User: The target is the ApeI dehydratase-like domain-containing protein from Pseudoalteromonas luteoviolacea.

Target sequence: MNKEIKIPESQVVTENQQEVVLQLSITADVMYFQGHFPNAPVLPGVVLLDWAVQFAQRYFPFFSAHVMEVQALKFQKVIHPNSQVILNLNKSGDNKVVFRYHSCEGLHGAGRLLF

Starting minibinder: GYKGVMPKFRASLMGGDDEDPEINLPDNEAGKRIQKKIDKIFLLALREYRKDPSRDFSELRKFFDSVDLNLSSAEEIEKTLDKLIELLKKLEKQ

Folding the sequences together gives this model.
């Protein structure tokens, strides 16, 4: 059994030491494969949180390998299969990242990660 | 008195629902406590998800599906979230 956690295909729109903006391609097979509620084809908030943590760790050098706290989480508009979503990651100090998923339909999710 | 209108909690974990998933907690002390509990629940759930992404969370899903934020008081919501935190902490020890 493959235990690898999958993330969506991404293209970098902006990248600097404080901000990363990614365009994500959310294909139906990514949503279905990452959905742990097989009778619910919507993308769960915990998966969006996991992707935000993985992308934050990919683009920012944190001393901690683990997210220690999450804050102010909101999950709103459903992300539909085969859609494009923008993920903003804004770093603050040495250990904090604010993430936002958004598209033309509005805000899909947001929160703050503390490493 | 009125308990106020609470957003659907289910939409927060599912990444929203199909039509109007707006989730706004009241801007008061109860809303702040509820937000902190939701944040804790997501952190614990993330940790369990990362241990085994194929793990069956159906029991946790059933628990979340039983929460009706539209008809519950802040106190009832907080008690329900506390039970969920305890469930997640028990899973963490396995």
């Amino acid at each position: 059994m493959n235990k690898e956690i999958k993330i969506p295909e991404s293209q970098v729109v902006t990248e600097n030491q404080q901000e990363v903006v990614l365009q994500l391609s959310i294909t139906a097979d990514v949503m279905y494969f990452q959905g742990h509620f097989p009778n619910a084809p919507v993308l769960p908030g915990v998966v969006l949180l996991d992707w935000a943590v993985q992308f934050a760790q990919r683009y920012f050098p944190f001393f901690s390998a683990h997210v220690m706290e999450v804050q102010a989480l909101k999950f709103q508009k459903v992300i539909h299969p085969n859609s494009q979503v923008i993920l903003n990651l804004n770093k603050s100090g040495d250990n904090k990242v604010v993430f936002r998923y958004h598209s033309c339909e509005g805000l899909h999710g947001a929160g703050r990660l503390l490493f | 008195g009125y308990k106020g209108v609470m957003p659907k909690f289910r939409a927060s974990l599912m990444g929203g629902d199909d039509e109007d998933p707006e989730i706004n907690l009241p801007d008061n002390e109860a809303g702040k406590r509820i937000q902190k509990k939701i944040d804790k629940i997501f952190l614990l759930a993330l940790r369990e998800y990362r241990k085994d992404p194929s793990r069956d969370f159906s029991e946790l899903r059933k628990f979340f599906d039983s929460v009706d934020l539209n008809l519950s008081s802040a106190e009832e919501i907080e008690k329900t979230l506390d039970k969920l935190i305890e469930l997640l902490k028990k899973l963490e020890k396995q």

All structures and binding effects here are computed predictions, not measurements.

Do the binder mutations P21T, D39W and F57W hurt or help binding?

Reply: They are predicted to hurt. Binder Asp39 hydrogen-bonds to the backbone of target Ala72 and Leu73; Trp39 instead rests against target Leu49 and Val70. Thr21 loses target Gln76 and the binder shifts, which Trp57's new contacts apparently cannot offset.

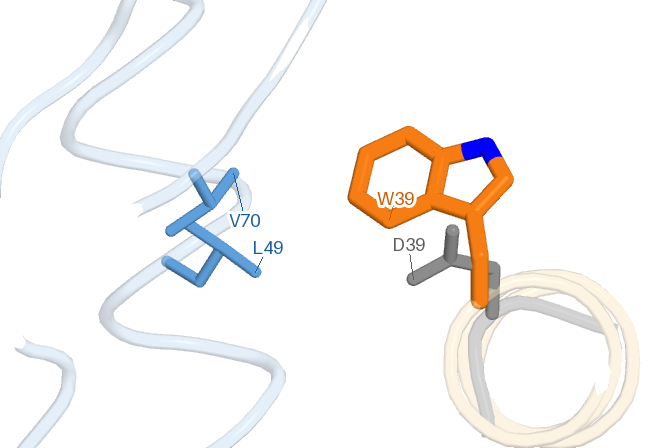
D39W near target Leu49 and Val70, with the old side chain overlaid in gray, the new one orange and target residues blue. Here and below, any dashes link polar atoms that lie close in one sampled model; the discussion ignores those that don't recur across predictions.

User: Is binding preserved, improved or reduced following A11T, L46E and R50K?

Reply: Greatly reduced, in the prediction, with no reliable placement of the binder. Leu46 lies against target Leu49 and Asp50, so glutamate there probably brings repulsion, while Lys50 may weaken the salt bridge to that aspartate.

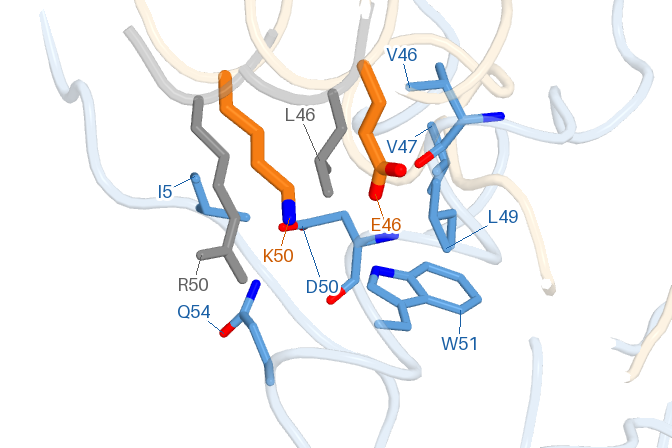
L46E and R50K laid onto the baseline pose, near target Leu49 and Asp50.

User: Would the A11V, Q35R, Y49N variant bind better or worse than the baseline?

Reply: Much worse, as modeled. Binder Tyr49 hydrogen-bonds to target Gln34 and covers Val47 and Asp50, whereas the shorter asparagine only grazes the surface. Arg35 keeps the bond to target Leu73, making the lost tyrosine the likelier cause.

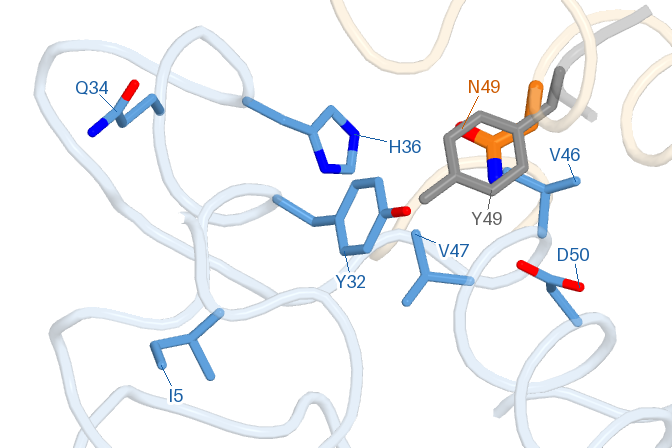
Y49N near target Gln34, Val47 and Asp50.

User: Would R10A, D17G and D39E be considered affinity-maturing?

Reply: Yes, predicted affinity rises, and this becomes the baseline. Glu39 keeps both bonds to the target backbone, and binder Ser12 gains one to target Gly45. Ala10 and Gly17 make little or no contact, so the source of the gain is unclear.

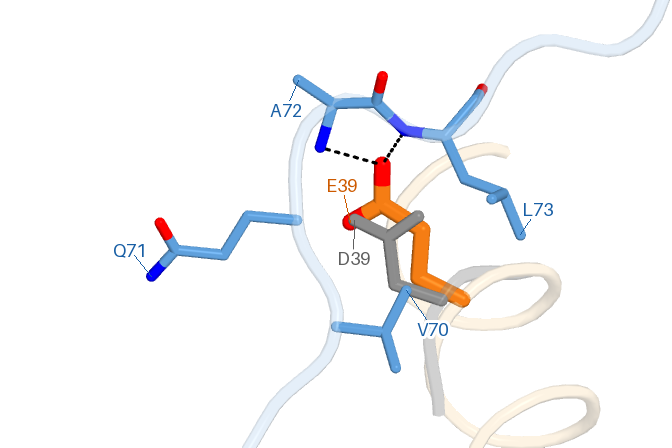
D39E near target Gln71, Ala72 and Leu73.

User: Hypothetically, would E39L, F42T and R47G make binding worse or better?

Reply: Far worse, by prediction. Binder Phe42 nestles among target Gly45, Leu49, Leu73 and Phe75; the small threonine reaches only Val46. Leu39 and Gly47 give up hydrogen bonds to the target backbone, and the binder moves.

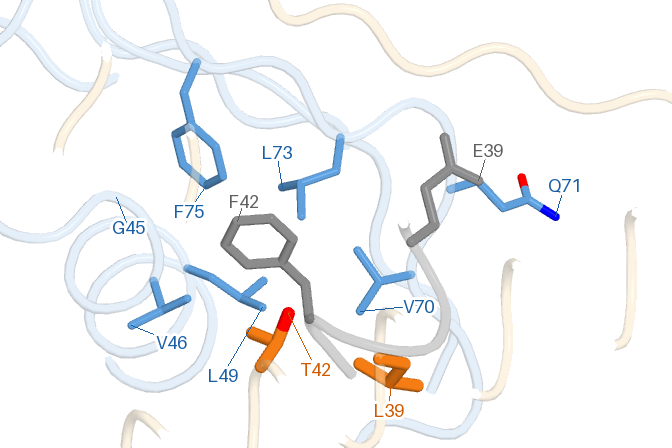
F42T and E39L near target Val46, Leu73 and Phe75.

User: Would S12M, E39V and Y49N hurt how the binder sticks?

Reply: Yes, they are predicted to hurt badly. Met12 retains serine's contacts, but Val39's side chain cannot hydrogen-bond, and Asn49 trades tyrosine's broad packing and bond to target Gln34 for a bond to target Tyr32.

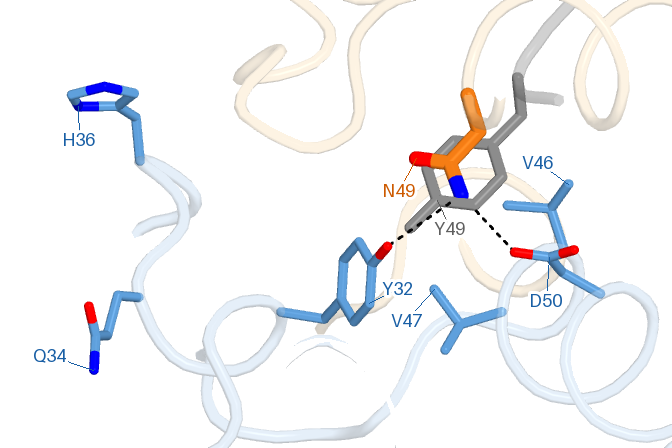
Y49N near target Tyr32, Gln34 and His36.

User: Do S12F, Y49T and S54T hurt or help?

Reply: They should hurt, according to the model. Thr49 reaches target Ile5 and His36 but abandons Gln34, Val46, Val47 and Asp50. That loss probably dominates, since binder Phe12 keeps serine's contacts and Thr54 stays peripheral.

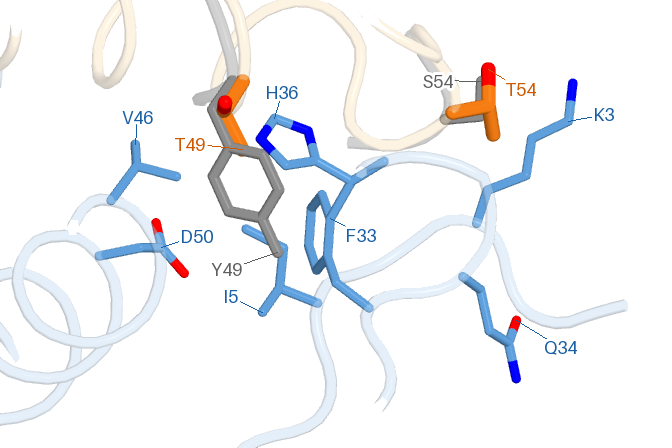
Y49T and S54T near target Ile5, Gln34 and His36.

User: Is binding preserved, improved or reduced with E39Q, L46K and R50E?

Reply: Predicted binding is sharply reduced, and no dependable pose emerges. Binder Arg50 pairs with target Asp50, so reversing its charge plausibly repels. Lys46 also puts a charge where leucine meets target Val46 and Leu49.

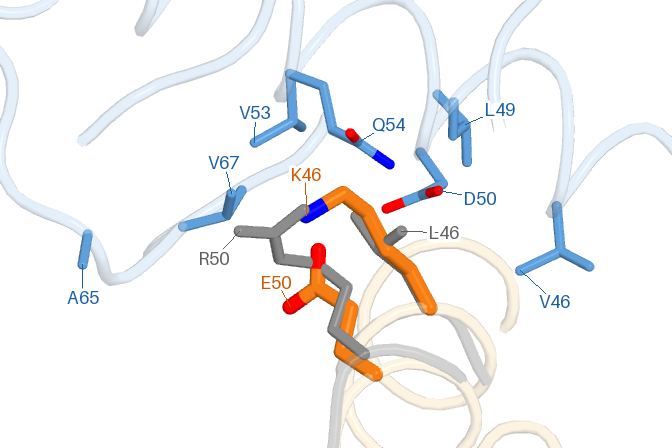
L46K and R50E laid onto the baseline pose, near target Val46, Leu49 and Asp50.

User: Would the L13Q, I23L, E39S variant bind better or worse than the baseline?

Reply: Much worse, the prediction says. Ser39 bonds to the backbone of target Val70 instead of Ala72 and Leu73, and the binder repositions. Serine may be too short, though binder Gln13 also loses leucine's light contacts.

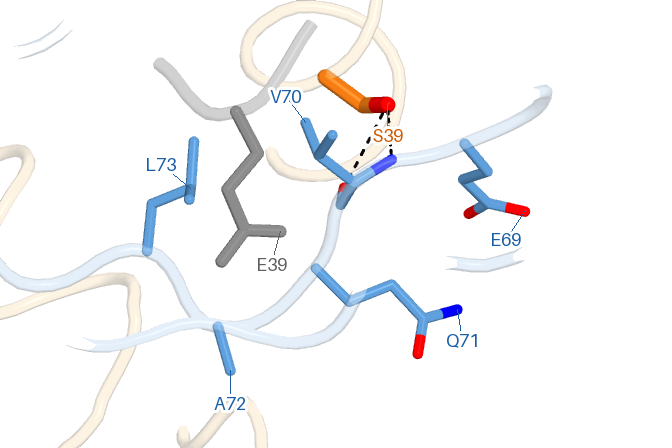
E39S near target Val70, Ala72 and Leu73.

User: Would F42I, L43H and R47S mature affinity?

Reply: No, they severely erode modeled affinity. Ile42 touches only target Val46, His43 loses leucine's packing against target Val67, Met68 and Val70, and Ser47 drops a hydrogen bond. The pose changes, suggesting a lost hydrophobic anchor.

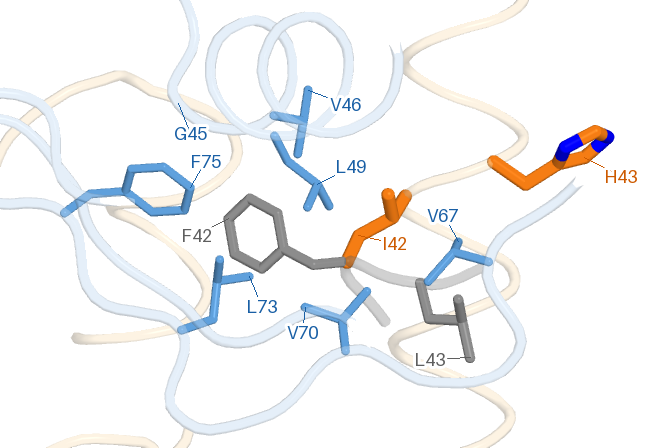
F42I and L43H near target Val46, Val70 and Phe75.

User: Hypothetically, would F42D, L43W and P53Q make binding worse or better?

Reply: Far worse is the expectation. There is no trustworthy complex to inspect, but replacing binder Phe42 with a charge beside target Leu49, Leu73 and Phe75 is probably costly.

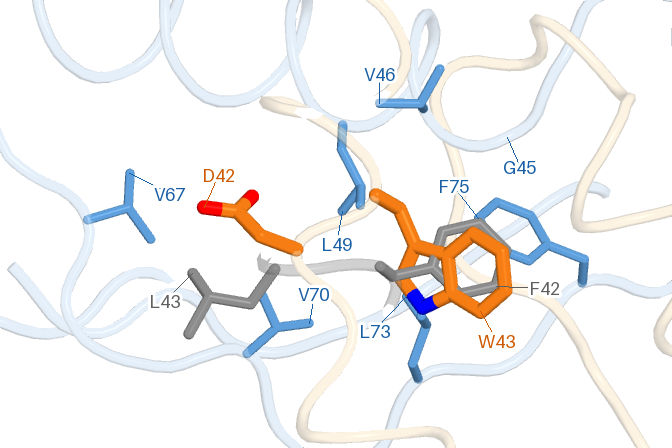
F42D and L43W laid onto the baseline pose, near target Leu49, Val70 and Phe75.

User: Would A10R, E39D and N70D hurt how it sticks?

Reply: No, they are actually predicted to help, and this becomes the baseline. Arg10 and Asp39 restore starting residues, with Asp39 keeping both backbone bonds. Binder Pro21 and Pro53 regain target Gln76 and Ile5, respectively. Other contacts disappear, and neither Arg10 nor Asp70 steadily touches the target, so contacts do not clearly explain the gain.

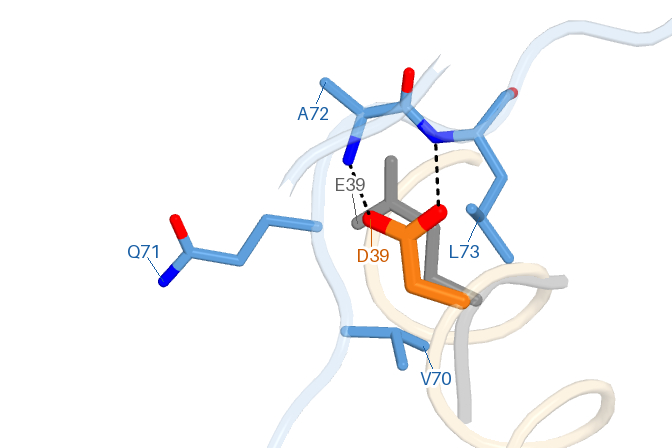
E39D near target Val70, Ala72 and Leu73.

User: Do F42L, L43F and R50E hurt or help?

Reply: They hurt predicted binding. Leu42 retains most of phenylalanine's contacts and Phe43 spreads across target Val67 through Val70. However, binder Glu50 replaces the salt bridge with a like charge beside target Asp50, probably outweighing the added packing.

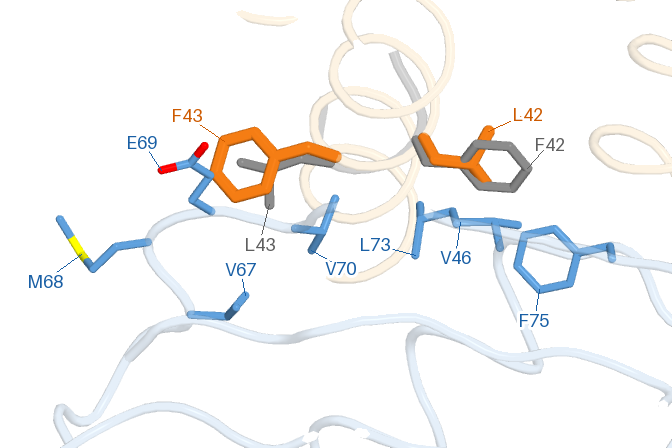
F42L and L43F near target Val67, Val70 and Phe75.

User: Is binding preserved, improved or reduced following N24E, D39E and D56L?

Reply: Preserved, as computed, so the baseline stays. Glu39 makes the same bonds as aspartate to target Ala72 and Leu73, while binder Glu24 and Leu56 make no lasting contact. Either acid seems acceptable at 39.

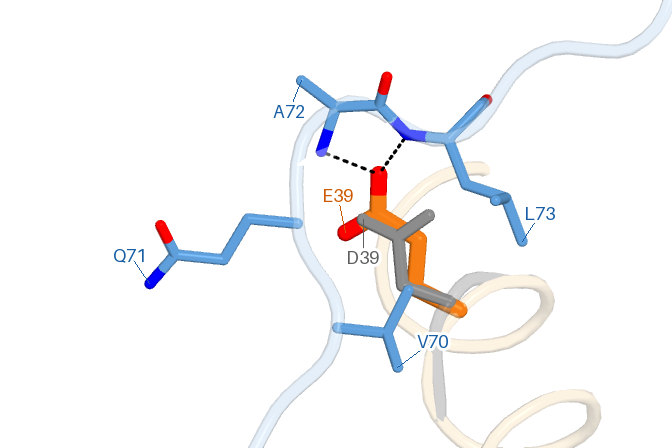
D39E near target Gln71, Ala72 and Leu73.

User: Would the E22A, F42L, R50S variant bind better or worse than the baseline?

Reply: Worse, in the model. Ala22 still meets target Gln76, but Leu42 loses target Gly45 and Val46, and Ser50 cannot form the salt bridge. Either loss could be responsible.

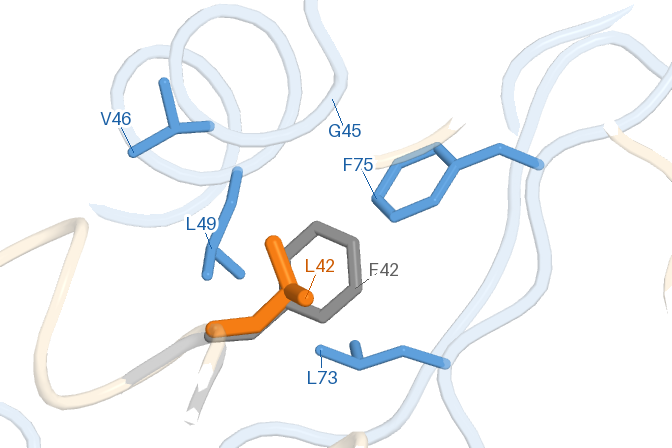
F42L near target Leu49, Leu73 and Phe75.

User: Would P21L, A45R and P53V count as affinity-maturing?

Reply: No, predicted affinity falls. Leu21 adds a backbone bond to target Gln76 and Arg45 leans on target Val46, but Val53 loses target Ile5, and binder Phe42 slips off target Leu49. The new loop contacts may come at the expense of central packing.

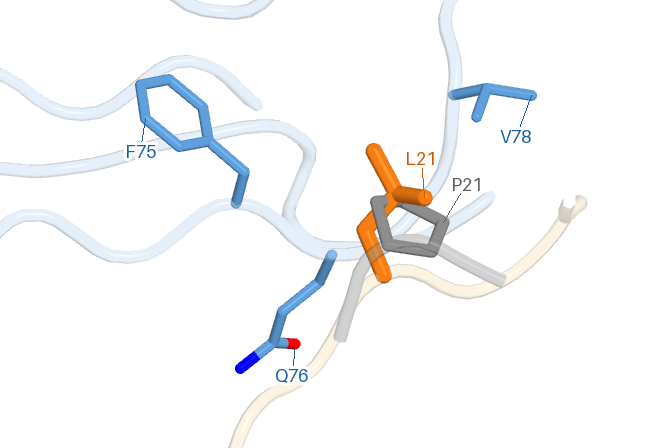
P21L near target Phe75, Gln76 and Val78.

User: Which design is best overall, and what does this target want?

Reply: The best is the baseline established by A10R, E39D and N70D: GYKGVMPKFRASLMGGGDEDPEINLPDNEAGKRIQKKIDKIFLLALREYRKDPSRDFSELRKFFDSVDLDLSSAEEIEKTLDKLIELLKKLEKQ

It differs from the start only by D17G and N70D, yet is predicted to bind far better, with a confidently modeled interface. Neither residue steadily contacts the target and neither mutation appears alone, so any benefit from either is presumably indirect.

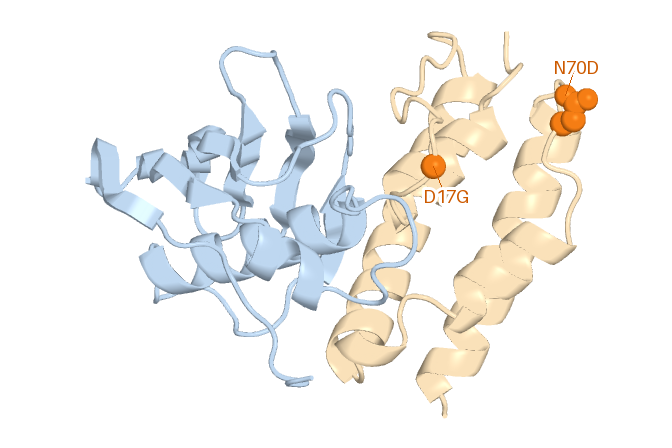
The final complex, with the target pale blue, the binder pale orange and the changed positions, Gly17 and Asp70, as orange spheres.

The predictions favor an interface carried by the binder's second helix. Position 39 suits aspartate or glutamate, bonding to the backbone of target Ala72 and Leu73, with binder Gln35 alongside. Position 42 suits phenylalanine against target Leu49, Leu73 and Phe75, flanked by binder leucines at 43 and 46. Tyr49 supplies both packing and a bond to target Gln34, and Arg50 pairs with target Asp50. Binder prolines 21 and 53 add contacts at the edges.

Variants fare worse when they remove the acid at binder position 39, shrink 42 or 49, put charge at 42 or 46, or replace Arg50. Because every variant combines mutations, these preferences are inferences from recurring patterns.